# Mutational analysis of an antibody Fv designed against DivK

The target is the bacterial polar-differentiation response regulator DivK.

Target sequence: MFDLPRDLLKGWDIAVIDDEEDSLLVAQVILDEYGATTHTASNGEEGLEIIRRVKPRFVISDLSMPVLDGWGLINKMQNDPVLKDIPAIALTAHAMVGDRDRAVAMGFHNYLTKPLTVETFIQDLVNLLIDIPELAEELNI

Starting Fv, with heavy chain (HC) and light chain (LC) each numbered sequentially: VH: QVQLQESGPGLVAPSQSLSITCTVSGFSRTSYIINWVRQPPGKGLEWLGMIFYYGTTYYNSALKSRLSISKDNSKSQVFLKMNSLHTDDTARYYCARIRPGALDYWGQGTTVTVSS VL: DIVLTQSPASLSASVGETVTITCRASGNIENFLAWYQQKQGKSPQLLVYYSSSLADGVPSRFSGSGSGTQYSLKINSLQPDDFGSYYCQHLDEGLTFGGGTKLEIK

This is the structural model for those sequences.
């Protein structure tokens, strides 16, 4: 039951990588509404280029994507000394027990379940961010 | 530089409990996963369990009833407790960090001998 | 509940030879497999992760390969410093190690 301020993410660059246009649109509209600058990509290679250029505060990435999938993306980020500390949140269609733990063990900091909805996305995201100490300290709540 | 250091009792009597502390340093962030692995003399590696930064734990199913892993994030410490020791628990005990999907940093390990 | 079967359990080879150690998984592990080297008296050291990615500082004469249920570690031009034990490892909700391969140089 949080009244979230509209400047919650002010000054943050956020990268969102997903090959599904609806997911990108929901994320971009909502994150921008809360003060972020959202950068979008439709595959892991485009995403990686954006991440290198922008150095976002955190990344949201789908796991299943063409060209370079989410597993390949997180592997390349972890191998890059500049990018390895940027938090990443996985998007998954699976809500099964252990899906978060596997994603986290592979280098993601947490996960969100698809589909993303305008009604719940920002609150679901905040609930994840407060479990990531590096990000929780800087939220404008 | 990331460092992991185990601190344990050395010698423990059978039927007693083992407690080992893993102290973690050199991370730029605190969202890490620590694993415990042991190696009996002359034998292979045996995974014991792990703890995620948000507190979720997993254990080796064969040892689960005797194991407990906990952490204190404010001290950057992870703790392993094993109850009801017997001589087969004599081993070198390691803590190690997982990333991505592999144990990329290992402590030097601490030897625990279970003997009467 | 994935089981990893390493082969061979032990291996003797001469300096300069190329050796291959295999790790078979009881089910598809989607390249989530790592290889470790352990020299006598030392902690294990990561060699390969995600099936084929070399860890920092690992010589290029080491290489990992495989997919699905079959994975291999190859050591080209074996050096005296390469003897020791080698382990494969898979991550799922927990970790599983293979039984190990002891490499002795003759």
């Amino acid at each position: 039951m949080f009244d979230l301020p509209r400047d919650l993410l002010k000054g943050w660059d956020i990268a969102v990588i997903d090959d599904e246009e609806d997911s990108l649109l929901v994320a971009q509209v909502i994150l921008d509404e809360y003060g972020a600058t959202t950068h979008t990509a439709s595959n892991g290679e485009e995403g990686l280029e954006i991440i290198r250029r922008v150095k976002p505060r955190f990344v949201i990435s789908d796991l299943s994507m063409p060209v370079l999938d989410g597993w390949g993306l997180i592997n390349k980020m972890q191998n890059d000394p500049v990018l390895k500390d940027i938090p990443a949140i996985a998007l998954t269609a699976h809500a099964m027990v252990g899906d978060r733990d596997r994603a986290v063990a592979m280098g993601f900091h947490n996960y969100l379940t698809k589909p993303l909805t305008v009604e719940t996305f920002i609150q679901d995201l905040v609930n994840l961010l407060i479990d990531i100490p590096e990000l929780a300290e800087e939220l404008n709540i | 530089q990331v460092q992991l250091q185990e601190s344990g009792p050395g010698l423990v009597a059978p039927s007693q409990s083992l407690s080992i502390t893993c102290t973690v340093s050199g991370f730029s962030r605190t969202s890490y996963i620590i694993n415990w692995v042991r190696q009996p003399p002359g034998k292979g590696l045996e995974w014991l369990g792990m703890i995620f930064y948000y507190g979720t734990t997993y254990y080796n199913s064969a040892l689960k009833s005797r194991l407990s892993i906990s952490k204190d994030n404010s001290k950057s410490q992870v703790f392993l407790k094993m109850n009801s020791l017997h001589t087969d628990d004599t081993a070198r005990y390691y803590c190690a960090r997982i990333r991505p999907g592999a144990l990329d940093y290992w402590g030097q390990g601490t030897t625990v001998t279970v003997s009467s | 509940d994935i089981v990893l079967t390493q082969s061979p359990a032990s291996l003797s080879a001469s300096v300069g030879e190329t050796v291959t150690i295999t790790c078979r998984a009881s089910g598809n592990i989607e390249n989530f497999l790592a290889w470790y080297q352990q020299k006598q008296g030392k902690s294990p050291q990561l060699l390969v992760y995600y099936s084929s990615s070399l860890a920092d500082g690992v010589p290029s004469r080491f290489s990992g390969s495989g997919s699905g249920t079959q994975y291999s570690l190859k050591i080209n031009s074996l050096q005296p410093d390469d003897f020791g034990s080698y382990y494969c490892q898979h991550l799922d909700e927990g970790l599983t190690f293979g039984g190990g391969t002891k490499l002795e140089i003759k």

All structures and binding effects described here are computational predictions, not measurements.

## 1. HC Y54N

With HC Y54N, the binder is predicted to bind far worse than the starting design, which remains the reference. In CDR-H2, HC Tyr54 hydrogen-bonds to target Arg100 and Asp101 and rests against Arg100 and Val104. The mutant has no reliable pose, but asparagine plausibly lacks the reach and ring surface to serve this helical patch.

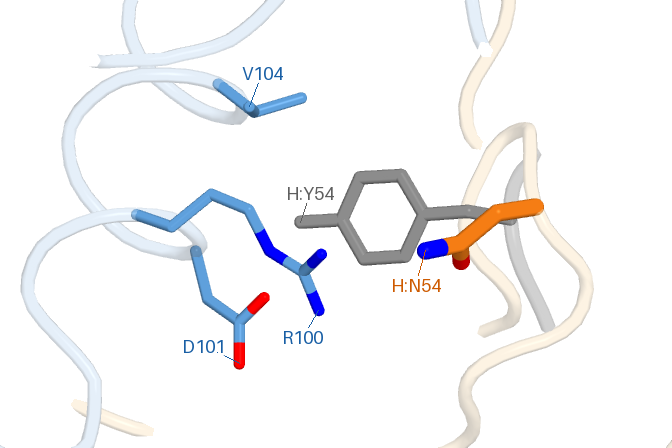
HC Y54N overlaid on the reference pose near target Arg100, Asp101 and Val104, with the old side chain gray, the new one orange and target residues blue. The close-ups each come from a single predicted structure, whose polar contacts are dashed; the text goes by what most predictions agree on, which may be fewer bonds.

## 2. HC F52D, LC F32W and LC Y49L

The predicted effect of HC F52D, LC F32W and LC Y49L on affinity is severely detrimental. In the reference, HC Phe52 covers target Asp101, Val104 and Ala105, LC Phe32 meets target Trp71 and Met106, and framework LC Tyr49 hydrogen-bonds to target Asn79. The mutant cannot be placed with confidence. A carboxylate beside target Asp101 and nonpolar side chains looks costly, although the mutations are not separated.

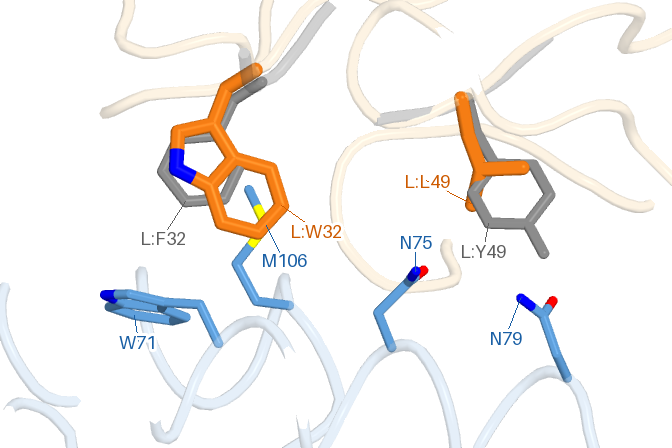
LC F32W and Y49L overlaid on the reference pose near target Trp71, Asn75, Asn79 and Met106.

## 3. HC Y53W

The computed change in binding for HC Y53W is an increase, and this mutant becomes the reference. HC Tyr53, in CDR-H2, hydrogen-bonds to the backbone of target His109, whereas tryptophan packs against His109 and Val104. The broader indole surface appears to be worth more here than the lost hydrogen bond.

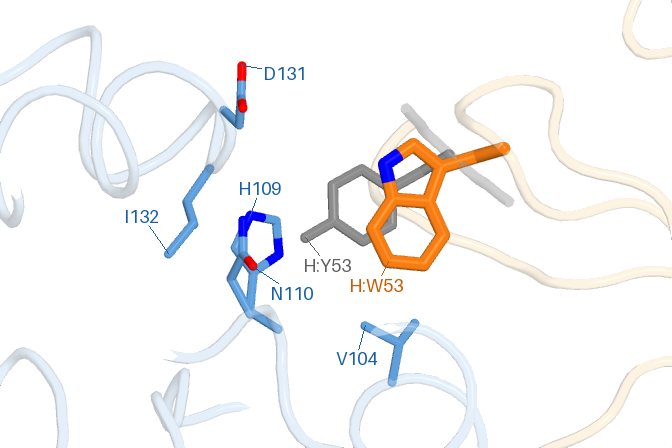
HC Y53W with target Val104, His109, Asn110, Asp131 and Ile132.

## 4. HC Y54E, LC F32V and LC Y49S

Judged against the reference, the mutant combining HC Y54E, LC F32V and LC Y49S has a far looser predicted hold. No dependable pose emerges. Each mutation removes an interface ring, so the loss may be cumulative. Glutamate also brings negative charge to where HC Tyr54 hydrogen-bonds to target Asp101.

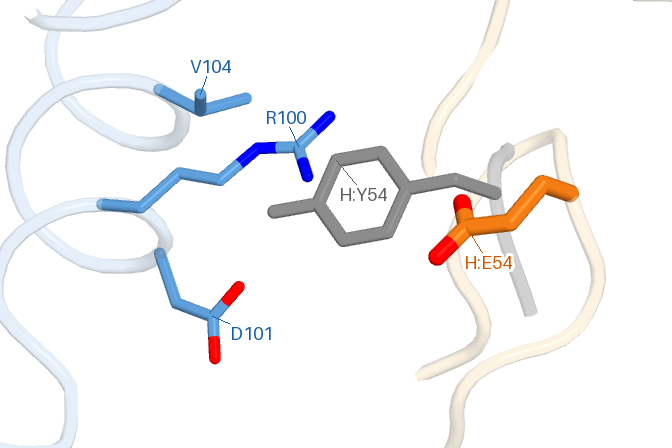
HC Y54E overlaid on the reference pose near target Arg100, Asp101 and Val104.

## 5. HC P100A

As for HC P100A, the binder ends up binding better in the model, and the mutation is carried forward. Both proline and alanine at this CDR-H3 position lie against target Gln78. Elsewhere, LC Phe32 gains contact with target Arg102, while LC Leu91 loses target Ala105. These shifts do not clearly explain the gain; removing proline's backbone constraint may let the loop settle more favorably.

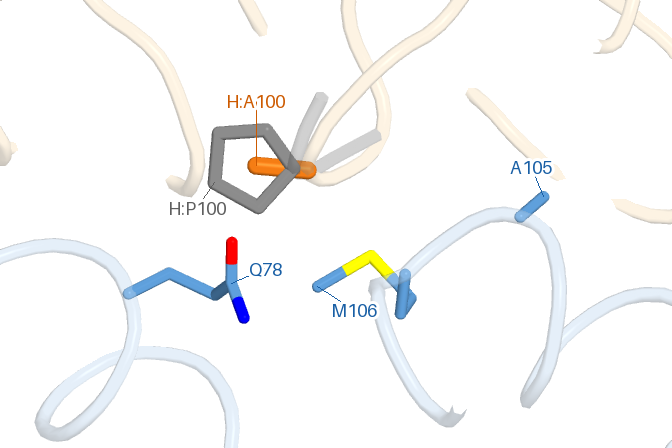
HC P100A with target Gln78, Ala105 and Met106.

## 6. LC E93N

Essentially no effect on affinity is expected from LC E93N, and the reference is unchanged. Glutamate and asparagine alike only graze target Gly98 from CDR-L3, suggesting that the charge matters little in this setting.

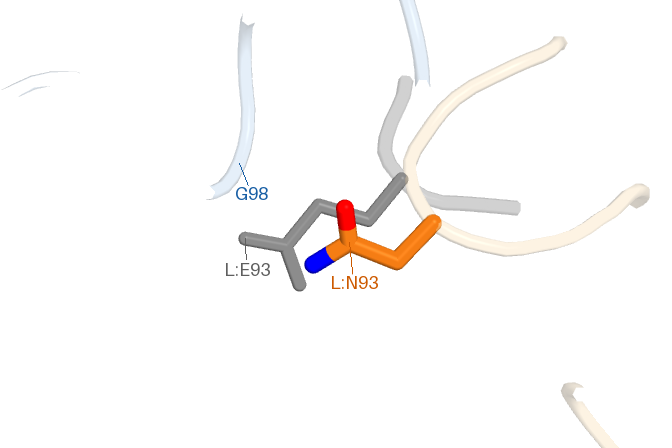
LC E93N with target Gly98.

## 7. LC Y49L, Y50H and D92E

The predicted change in binding for LC Y49L, Y50H and D92E is a decrease. LC Tyr49 hydrogen-bonds to target Asn79, which leucine cannot do through its side chain. LC Tyr50, in CDR-L2, spans target Gly72, Asn75 and Met106, while histidine merely brushes Asn75. LC Asp92, in CDR-L3, forms a salt bridge with target Arg102 that the longer glutamate fails to keep. Any of these losses could contribute, and regained contact between LC Leu91 and target Ala105 does not offset them.

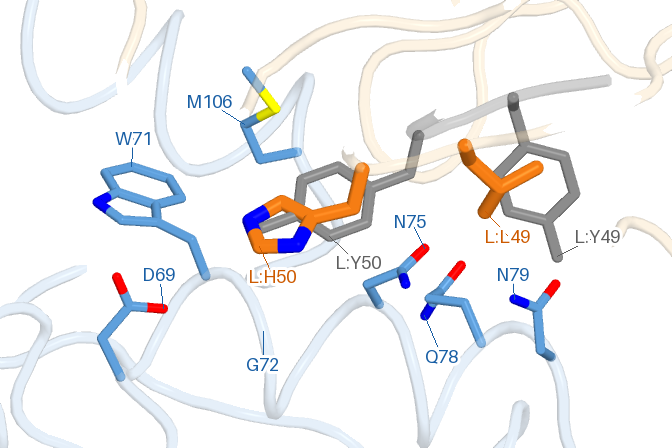
LC Y50H and Y49L with target residues including Trp71, Gly72, Asn75, Asn79 and Met106.

## 8. HC Y54K

Relative to the reference, the modelled grip of the HC Y54K mutant is looser. Lysine exchanges the tyrosine's hydrogen bond to target Asp101 for a salt bridge with target Asp131. LC Leu91 regains target Ala105, but HC Ile33 loses it, and HC Arg29 no longer hydrogen-bonds to target His109. The new ion pair seems a poor substitute for the original seating of the heavy chain.

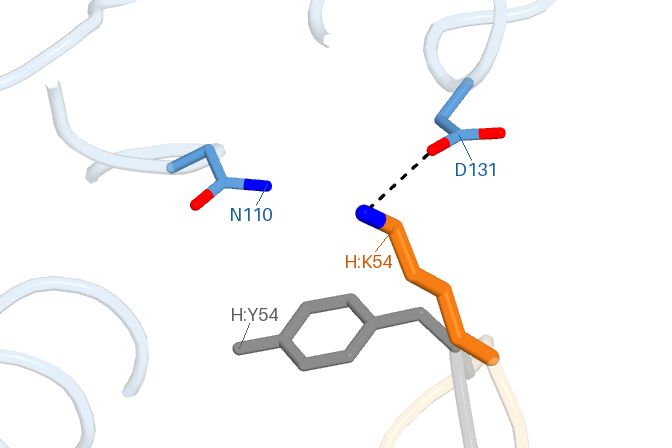
HC Y54K near target Asn110 and Asp131, with the reference binder overlaid on the mutant's pose.

## 9. HC Y54A

With HC Y54A, the binder is expected to bind worse. Alanine makes no persistent contact with the target, so the bond to target Asp101 disappears, as does the hydrogen bond from HC Arg29 to target His109. Since asparagine, lysine and alanine all fall short, the site probably depends on tyrosine's combination of a rigid ring and a terminal hydroxyl.

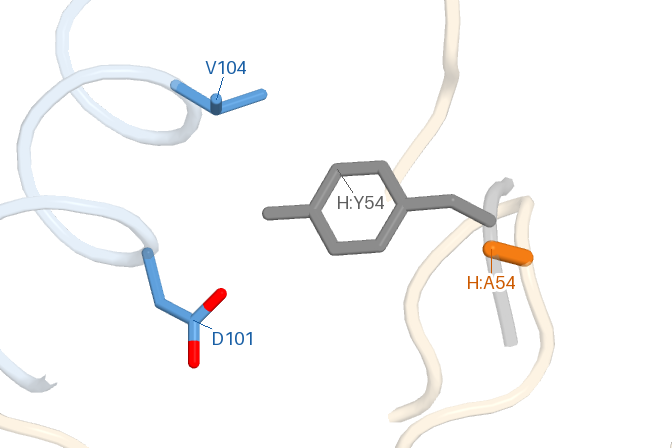
HC Y54A with target Asp101 and Val104.

## 10. HC R29T, I33R and F52H

Together, HC R29T, I33R and F52H have a strongly detrimental effect on computed affinity. In the reference, HC Arg29 of CDR-H1 engages target His109 and pairs with Glu134, while HC Ile33 and Phe52 share the surface around target Val104. The mutant's placement is too uncertain to assign contacts. Losing the salt bridge and pushing polar groups onto a nonpolar patch are both credible causes.

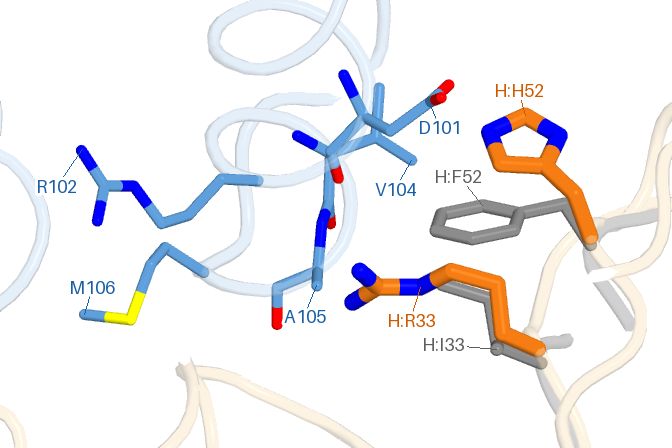
HC I33R and F52H overlaid on the reference pose near target Asp101, Arg102, Val104, Ala105 and Met106.

## 11. LC Y49Q

For LC Y49Q, the predicted change in binding is negligible, and tyrosine is retained. Glutamine gives up the ring's packing on target Asn79 but preserves the hydrogen bond, while LC Leu91 regains target Ala105. A polar partner for the target's amide may therefore suffice here.

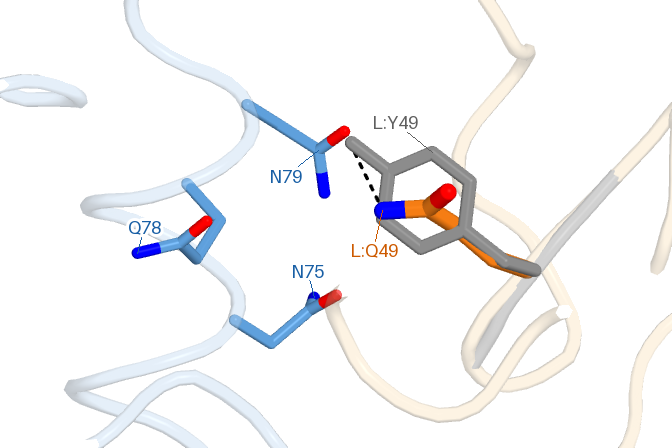
LC Y49Q with target Asn75, Gln78 and Asn79.

## 12. HC T56I, HC Y58F and LC F32W

Compared with the reference, the mutant carrying HC T56I, HC Y58F and LC F32W has a weaker predicted hold. In CDR-H2, HC position 56 hardly reaches target Asp101 with either side chain, and HC Phe58 keeps the packing on Asp101 but lacks the hydroxyl that bonded to it. In CDR-L1, LC Trp32 retains target Trp71 and Met106 but loses Arg102, and LC Tyr50 loses target Met106. New contacts from LC Ser53 to target Asn79 and LC Leu91 to target Ala105 do not compensate. The missing hydroxyl and the bulkier ring may both contribute.

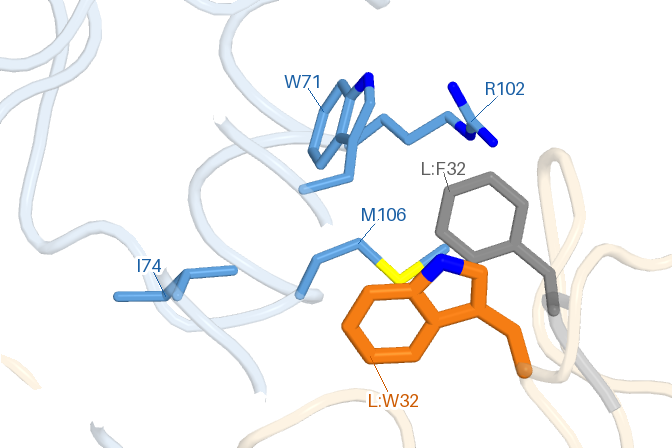
LC F32W with target Trp71, Ile74, Arg102 and Met106.

## 13. HC R29L, HC Y54E and LC L91E

As for HC R29L, HC Y54E and LC L91E, predicted binding ends up far worse. No trustworthy pose is obtained. The mutations remove the partner of target Glu134, place an acid near target Asp101, and put charge where LC Leu91 of CDR-L3 lies against target Met106. Each is chemically unfavorable in principle, but their shares are unknown.

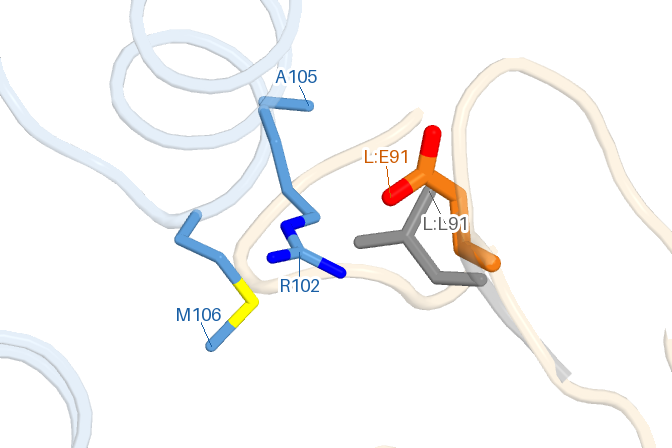
LC L91E overlaid on the reference pose near target Arg102, Ala105 and Met106.

## 14. HC S31R, LC L91F and LC E93N

The expected effect of HC S31R, LC L91F and LC E93N on affinity is beneficial, and all three are kept. HC Ser31, in CDR-H1, has no stable contact in the reference, whereas arginine reaches the backbone of target Asp131. LC Phe91 extends leucine's packing on target Met106 to Arg102 and Ala105. LC Asn93 now lies against target Gly98 and hydrogen-bonds to its backbone. HC Tyr54 also gains packing on target Asp101, although HC Arg29 loses its hydrogen bond to target His109 and HC Ile33 loses target Val104. LC E93N is neutral alone, so the gain presumably requires at least one of its companions.

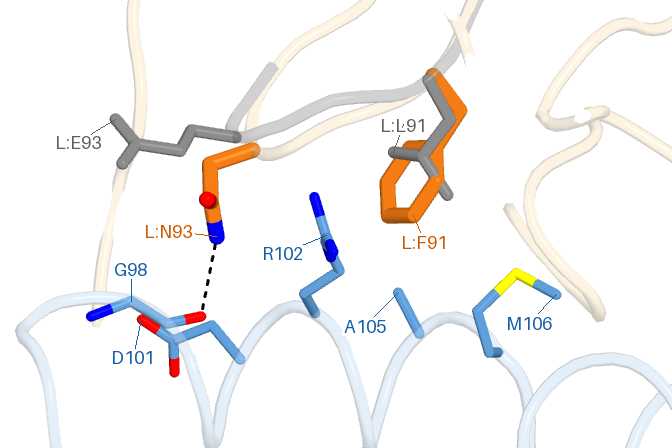
LC L91F and E93N with target Gly98, Asp101, Arg102, Ala105 and Met106.

## What DivK asks of a binder

The best design carries HC S31R, Y53W and P100A with LC L91F and E93N. It has a confidently modelled interface and is predicted to bind far better than the starting Fv.

Final sequence: VH: QVQLQESGPGLVAPSQSLSITCTVSGFSRTRYIINWVRQPPGKGLEWLGMIFWYGTTYYNSALKSRLSISKDNSKSQVFLKMNSLHTDDTARYYCARIRAGALDYWGQGTTVTVSS VL: DIVLTQSPASLSASVGETVTITCRASGNIENFLAWYQQKQGKSPQLLVYYSSSLADGVPSRFSGSGSGTQYSLKINSLQPDDFGSYYCQHFDNGLTFGGGTKLEIK

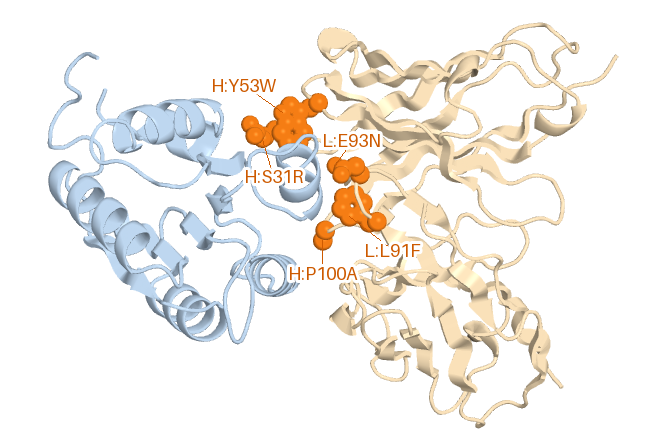
The final complex, with DivK pale blue, the binder pale orange and side chains that differ from the start as orange spheres.

The predictions favor aromatic and nonpolar cover for the target surface formed by Trp71, Val104, Ala105 and Met106. HC Ile33, Phe52 and Trp53 and LC Phe32, Tyr50 and Phe91 supply it, with HC Trp53 supported by an isolated mutation. Target Asp101 is best served by tyrosines at HC 54 and 58, the evidence being firmest at 54. Alanine is preferred to proline at HC 100, where its backbone joins that of HC Gly101 in hydrogen-bonding to target Ala105.

Around this core, the favored design pairs HC Arg29 with target Glu134, HC Arg99 with target Gln78, and LC Glu30 with target Arg102. HC Arg31 and LC Asn93 bond to the target backbone, and tyrosine or glutamine at LC 49 satisfies target Asn79.

The predictions argue against replacing HC Tyr54 and, from combined mutants only, against acids near target Asp101, charges on the nonpolar core, and stripping several interface rings at once.